Edits to a minibinder against a Flavobacteriaceae PX domain-containing protein

Target sequence: MKKYPDFEKLNRLLVASFEAEKLYYNAAMEAQKTELKRFLNYMSVERNRMSHDISNELHSRDIEPLKEDVEKNILDHSKSIPQNVDLATAIKQCLSRDRNNIKRYDELLERKELPDSVLTILERQRQKIDQYITEVEKHLK

Starting 76-residue binder: QKSKREYYLKFYKKFLKAVDKIYTNKKITDKEVIELKEDLLKEAKKESKDYNSYYFRRIERHIKNIYKIYKEDLKK

The two are predicted to dock like this:
Amino acid sequence: MKKYPDFEKLNRLLVASFEAEKLYYNAAMEAQKTELKRFLNYMSVERNRMSHDISNELHSRDIEPLKEDVEKNILDHSKSIPQNVDLATAIKQCLSRDRNNIKRYDELLERKELPDSVLTILERQRQKIDQYITEVEKHLK
Amino acid sequence: QKSKREYYLKFYKKFLKAVDKIYTNKKITDKEVIELKEDLLKEAKKESKDYNSYYFRRIERHIKNIYKIYKEDLKK
């Protein structure tokens, strides 16, 4: 039976996806224009979609997916975060998280210590994040 | 366990379909968004014999957050 040691790293990528989801939600709350607010919230939902797909792969293999450390706090955290940054800074934080997450994807894809079906999912998610980074950057100067 | 997960996956696909409508249909109105939110929340409560399950809580939380943003926009 082949054992895949990188499911632990995949679980940590799951948590990193929760972080991206939170940052995009917070940026959406800072935006004033409806179109930008909708776009940033959609970026948040897309990170939720990616985390859901990762969780499914873990569950299908009887591996317990990690939960966000403060599972009751997505809403509370977004209300109680000290938001003394402007919108441009909030978007830059989102981009920084996305780029760090791409590094996590690239490590897993390079190591190839996950099933091929999981690697295929990760390749698709990584490509989507890269494309989304380009779209998000358009909202900076 | 398998049938509960199968129901969750069907519900999540429905949630994602509603999200795509909300965010890609440029003609969608705020009233239609609220109706989709209400339909999804009713279904989530029906499927939530495992309502304390982490996955249903994340989906319900996300639905509420999406519609909270739209409600704020309606206030101008």

The site was a mostly helical surface of the target, mixing aromatic and nonpolar residues (F18, Y25, M29, Y42, V45) with polar and charged ones (E21, R38, N41, N48, H52, N56), beside a loop bearing K67. The binder met it with helices 1 and 3. Every structure and binding outcome here came from computation, and none was measured. Each variant was built on and compared with the template, the best design up to that point. Edited positions are always the binder's.

Variant 1. The edits were L to F at position 16 and Y to L at position 23. In helix 1, L16 lay against target R49, while Y23 touched target R38 and Y42 and hydrogen-bonded to N41. The pair came out behind in the prediction. No reliable binding arrangement emerged, so neither added bulk at 16 nor the missing ring at 23 could be singled out.

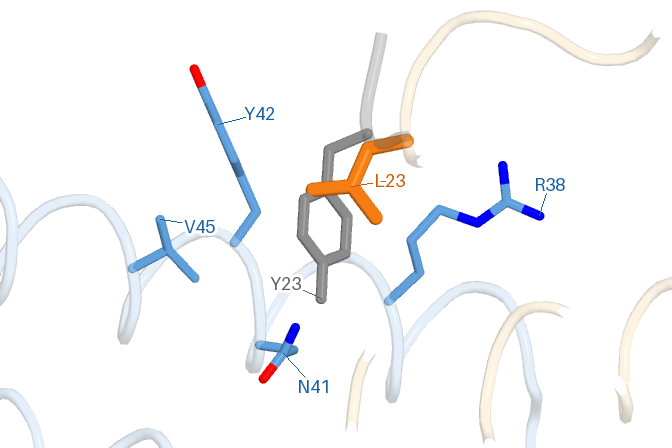
Y to L at position 23 near target R38, N41, Y42 and V45, with the old side chain gray, the new one orange and target residues blue. Each close-up shows one of several predicted models, with close polar atoms joined by dashes; the text counts only contacts that most of the models share.

Variant 2. Helix 3 received R to N at position 61 and I to H at position 66. R61 had formed a salt bridge with target E68 and touched I74, whereas I66 only grazed target N41. This variant ranked worse and could not be placed with confidence. Asparagine cannot make that salt bridge, though a polar ring at 66 may also have interfered.

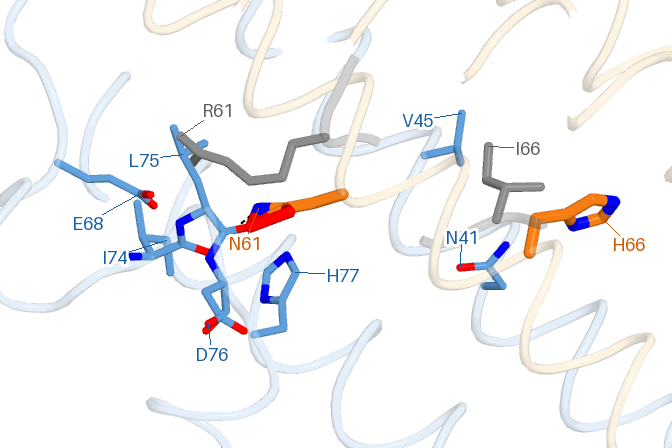
R to N at position 61 and I to H at position 66, near target N41, E68 and I74.

Variant 3. This combined Y to H at position 12 with E to D at position 72. Y12 hydrogen-bonded to target N48 and rested on H52, and E72 brushed target M29 and K37. The ranking was essentially unchanged, and the template stayed. H12 kept both partners and added a hydrogen bond to target H52, while D72 made no lasting contact. A smaller polar ring seemed able to stand in for tyrosine.

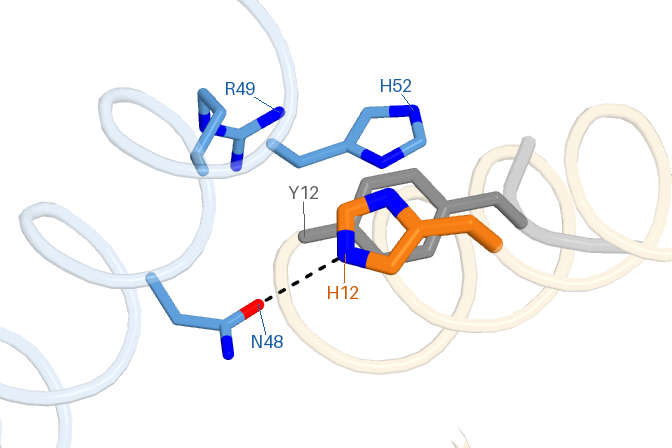
Y to H at position 12, beside target N48, R49 and H52.

Variant 4. The edits were N to D at position 52 and Y to F at position 54. N52, in a loop, had no regular partner. Y54, in helix 3, touched target F18, K67 and E68, hydrogen-bonding to the E68 backbone. The variant came out ahead in the prediction and became the template. D52 formed a salt bridge with target K67, F54 stayed against F18 and K67, and binder D20 no longer sat close to the like-charged target E46. The new charge pair plausibly outweighed the lost hydrogen bond, but neither edit was tested alone.

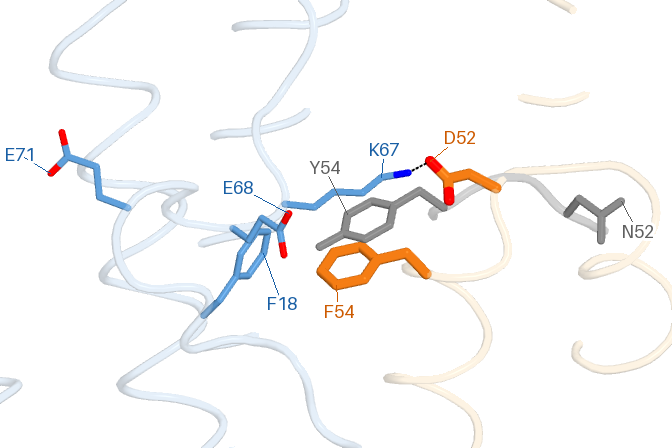
N to D at position 52 and Y to F at position 54, near target F18, K67 and E68.

Variant 5. This joined R to E at position 5, F to N at position 54 and R to I at position 58. R5 hydrogen-bonded to target N56 and H59, and F54 touched target F18 and K67. R58 lay on target F18, paired with E21 and hydrogen-bonded to S51. The variant ranked far worse, with no dependable placement. Losing an aromatic ring and both positive charges probably removed too much support at once.

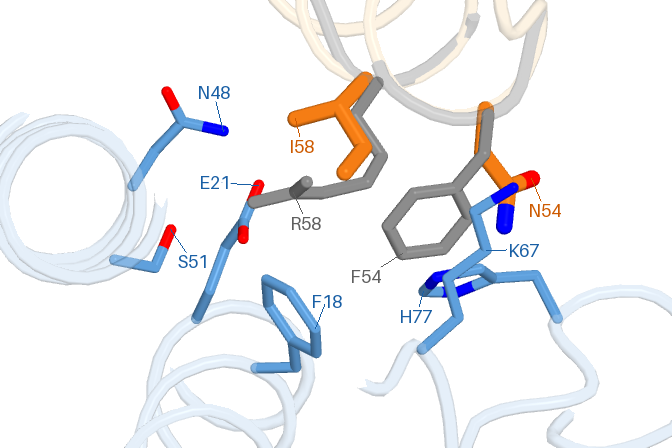
F to N at position 54 and R to I at position 58, overlaid on the template's pose near target F18, E21, S51 and K67.

Variant 6. The edits were Y to D at position 23, D to N at position 52 and K to G at position 76. Y23 contacted target R38, N41 and Y42, D52 paired with target K67, and the terminal K76 skimmed target T34. Together, these edits were expected to hurt binding. D23 scarcely reached target R38 and Y42, and N52 and G76 had no stable partners. Binder Y8 gained a hydrogen bond to target H52, apparently too little to replace the ring and salt bridge.

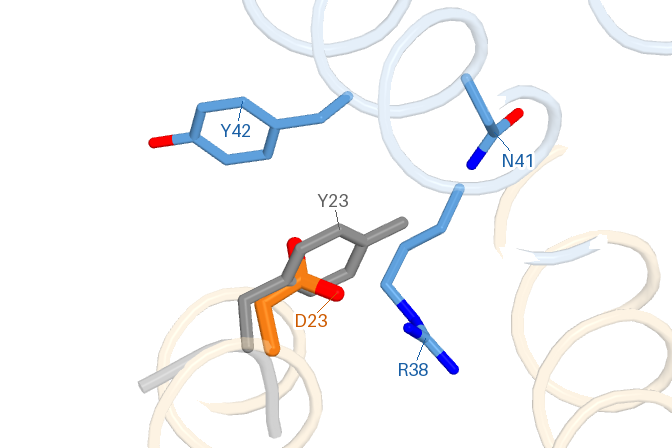
Y to D at position 23, beside target R38, N41 and Y42.

Variant 7. This carried F to W at position 15, D to E at position 52 and R to H at position 61. F15 rested on target V45, D52 paired with target K67, and R61 now lay against target H77. The variant ranked worse. The binder shifted, leaving W15 on target V45, H61 on L75 and E52 just grazing H59. Despite new contacts elsewhere, the salt bridge was gone, as were hydrogen bonds from binder Y12 and R58. These losses may explain the decline.

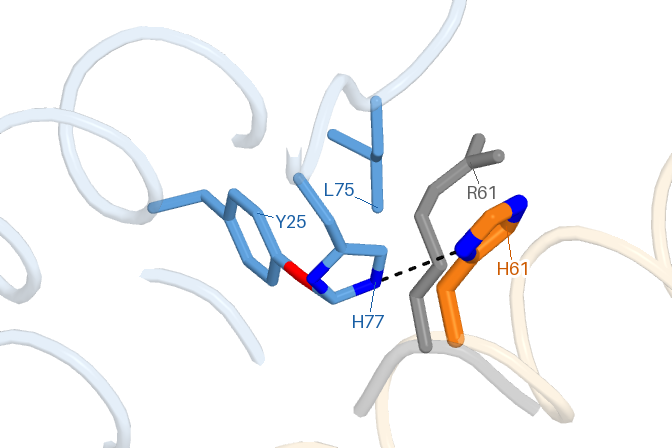
R to H at position 61, near target Y25, L75 and H77.

Variant 8. The edits were R to K at position 5 and H to K at position 62. R5 bonded to target N56 and H59. H62 sat among target E21, S44, V45 and N48, hydrogen-bonding to E21. The prediction put this variant far behind and found no trustworthy pose. Lysine kept the charge at 5 but offers fewer hydrogen-bond donors, and at 62 it may have fitted poorly where a compact ring had been.

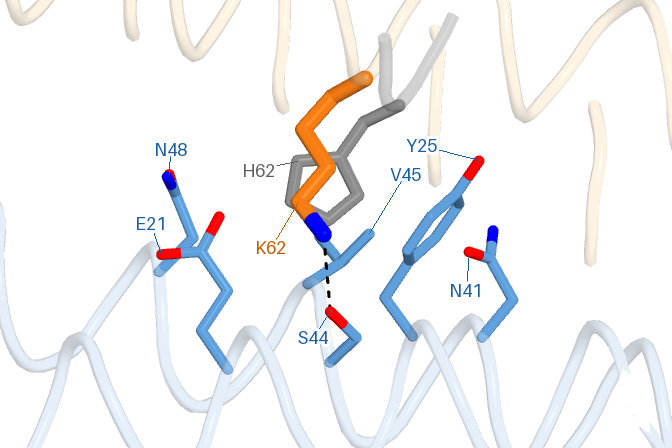
H to K at position 62, among target E21, S44, V45 and N48.

Variant 9. This paired R to T at position 5 with R to I at position 58, replacing the arginines that reached target N56 and H59, and target F18, E21 and S51, respectively. It ranked far worse. T5 lost contact, while I58 touched target F18 and L75 without any polar bonds. Binder D52 and F54 also left target K67, and binder D20 again approached target E46. Nonpolar contact seemed a poor substitute for the arginines' reach and charge.

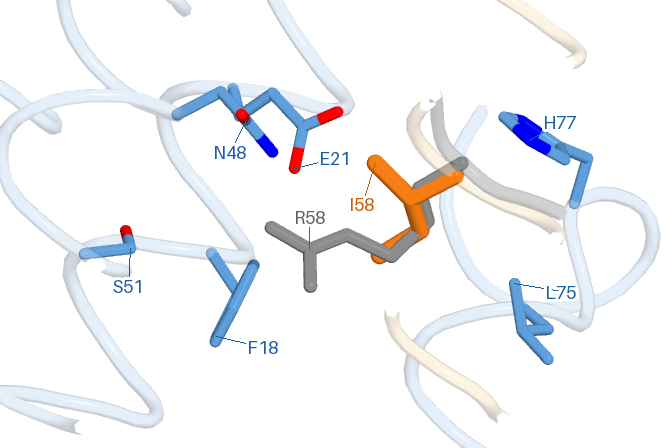
R to I at position 58, near target F18, E21, S51 and L75.

Variant 10. The edits were R to Q at position 5, which bonded to target N56 and H59, and E to T at position 72, which lightly touched target T34 and K37. The result came out behind in the prediction. Q5 preserved both hydrogen bonds, and T72 had no consistent contact. Elsewhere, hydrogen bonds formed, but binder Y23 lost its bond to target N41 and binder D73 its salt bridge to target R38. The contacts gave no clear cause.

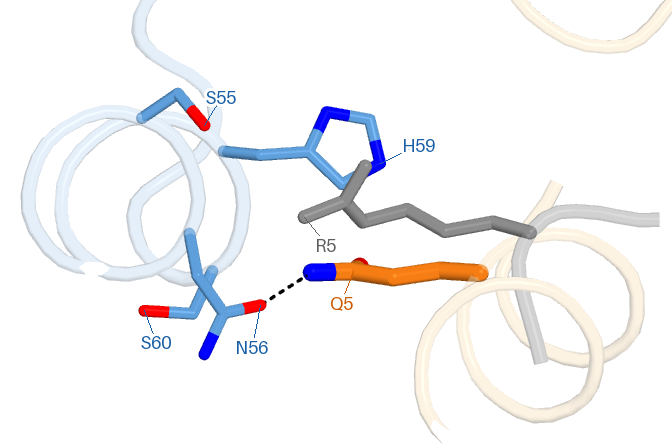
R to Q at position 5, near target N56 and H59.

Variant 11. Here D to N at position 52 accompanied F to I at position 54. Both old residues engaged target K67, and F54 also touched F18. The variant ranked far worse. N52 found no partner, and I54 touched target E71 instead. Losing both the charge pair and the aromatic contact probably loosened this end of the interface.

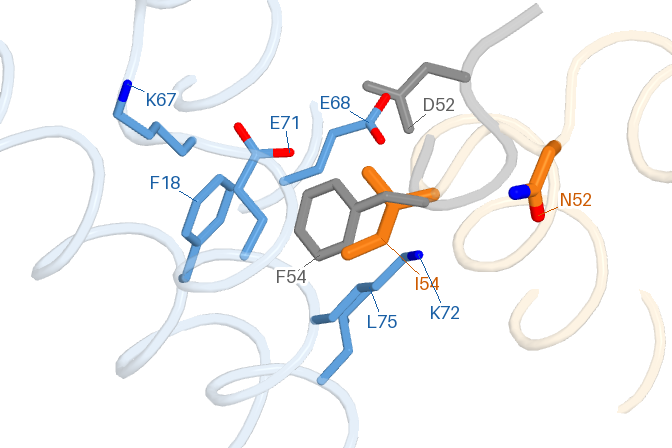
D to N at position 52 and F to I at position 54, near target F18, K67 and E71.

Variant 12. The edits were D to E at position 52 and F to R at position 54, again replacing the salt bridge to target K67 and the ring against target F18. They were expected to hurt binding. E52, although still acidic, made no steady contact. R54 lay against target K67 and E68, away from F18, and its positive charge beside the lysine was probably unfavorable.

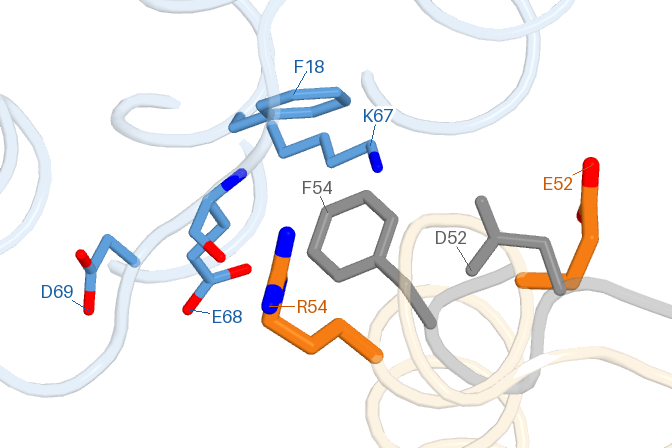
D to E at position 52 and F to R at position 54, near target F18, K67 and E68.

Variant 13. This combined D to E at position 20 with N to L at position 65. D20 brushed target Y42, while N65, in helix 3, touched target Y25 and hydrogen-bonded to N41. The variant ranked far better and became the template. L65 nestled against target Y25, M29 and N41, whereas E20 had no regular contact. The backbone of binder R61 gained a hydrogen bond to target Y25, and binder E72 gained one to target T34. Leucine's fit to a largely nonpolar patch was the likelier cause, although it was not isolated.

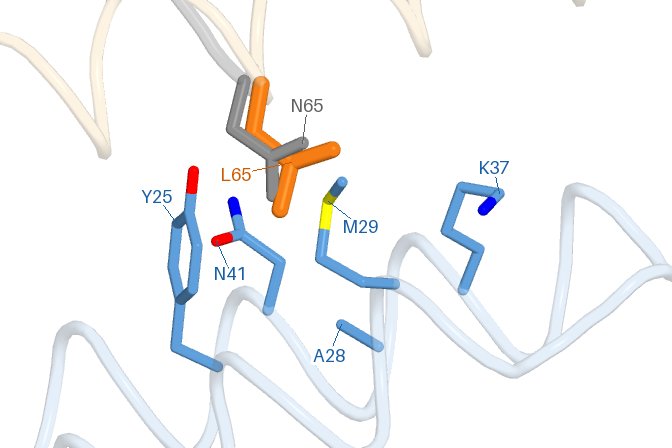
N to L at position 65, near target Y25, M29 and N41.

Variant 14. The edits were L to M at position 9, L to Q at position 65 and E to A at position 72. L9 grazed target H52 and N56, L65 covered target Y25, M29 and N41, and E72 bonded to target T34 and touched K37. This set came out behind in the prediction. M9 reached target N56, but A72 lost the hydrogen bond. Q65 bonded to target Y25 yet left M29, consistent with a nonpolar preference there.

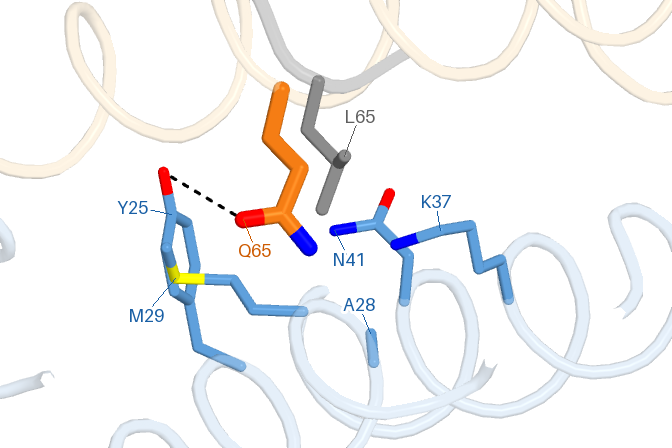
L to Q at position 65, near target Y25, M29 and N41.

Variant 15. This carried L to H at position 9, which lay at the fringe of target H52 and N56, and Y to F at position 70, which had no stable contact in this template. It ranked worse. H9 gained a hydrogen bond to target N56, and F70 remained unengaged. The contacts did not explain the decline.

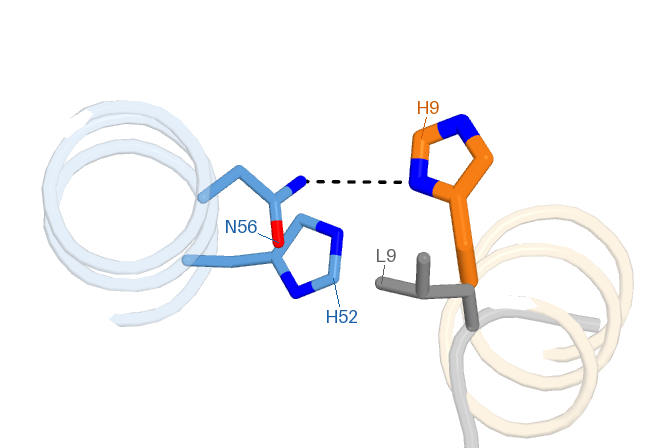
L to H at position 9, near target H52 and N56.

Variant 16. The edits were L to H at position 9 and Y to F at position 23. L9 skimmed target H52 and N56, while Y23 touched target R38 and Y42 and bonded to N41. The pair came out far behind in the prediction. H9 hydrogen-bonded to target H52, but F23, lacking the hydroxyl, kept only R38. Binder R5 lost its bond to target H59, F15 its contact with target V45, and R61 its backbone bond to target Y25, suggesting a generally poorer fit in this pose.

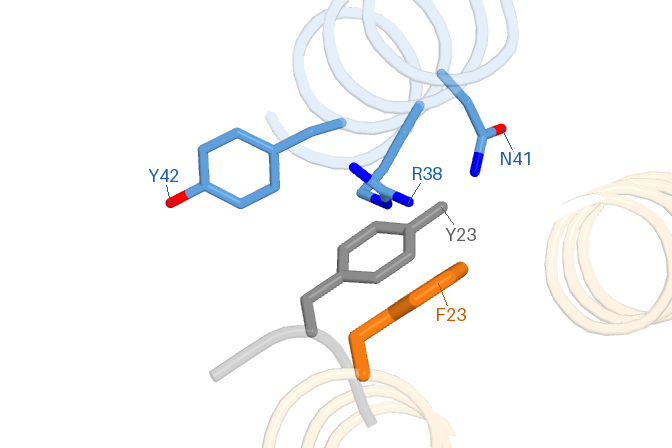
Y to F at position 23, beside target R38, N41 and Y42.

Variant 17. L to H at position 9 and Y to F at position 23 were joined by R to K at position 61. L9 and Y23 had the contacts just described, and R61 rested on target Y25, bonding to it through the backbone. The variant ranked better and became the template. The binder shifted: H9 touched target R49 and hydrogen-bonded to D53, F23 touched target R38, and K61 stayed on target Y25. Binder R5 exchanged target N56 and H59 for a salt bridge with D53, and binder Y8 bonded to target N48 and the R49 backbone. Only K61 distinguished this from variant 16, so it accounted for the reversal in this background, perhaps by permitting the new pose.

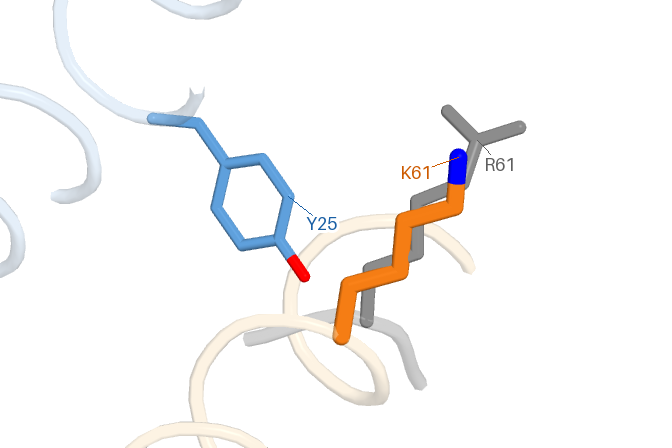
R to K at position 61, beside target Y25.

Variant 17 was the best design overall, ranking far better than the start with a confidently predicted interface. It carried H9, E20, F23, D52, F54, K61 and L65.

Final sequence: QKSKREYYHKFYKKFLKAVEKIFTNKKITDKEVIELKEDLLKEAKKESKDYDSFYFRRIEKHIKLIYKIYKEDLKK

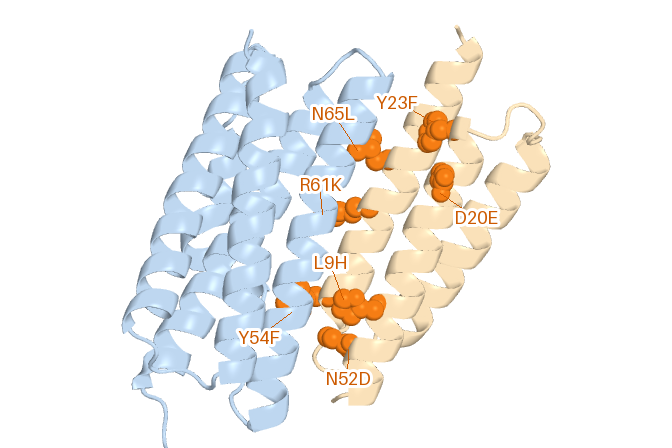
The whole final complex, with the target pale blue, the binder pale orange and side chains differing from the start as orange spheres.

The predictions favored a helix 3 with nonpolar side chains on the target's aromatics: phenylalanine at binder position 54 against target F18, and leucine at 65 against target Y25. Between them, binder R58 paired with target E21, and binder H62 fitted among target E21, N41, S44 and V45. Aspartate was preferred at loop position 52, although its partner moved from target K67 to H52. On helix 1, the favored residues were arginine at 5, polar rings at 8 and 12, and an aromatic at 23 against target R38. H9 and F23 came out ahead only together with K61.

Since edits came in groups, the cautions are tentative. The predictions disfavored replacing binder R5, R58 or H62, putting asparagine or glutamate at 52, removing the ring at 23 or 54, and making 65 polar. An added hydrogen bond alone was no reliable sign of stronger predicted binding.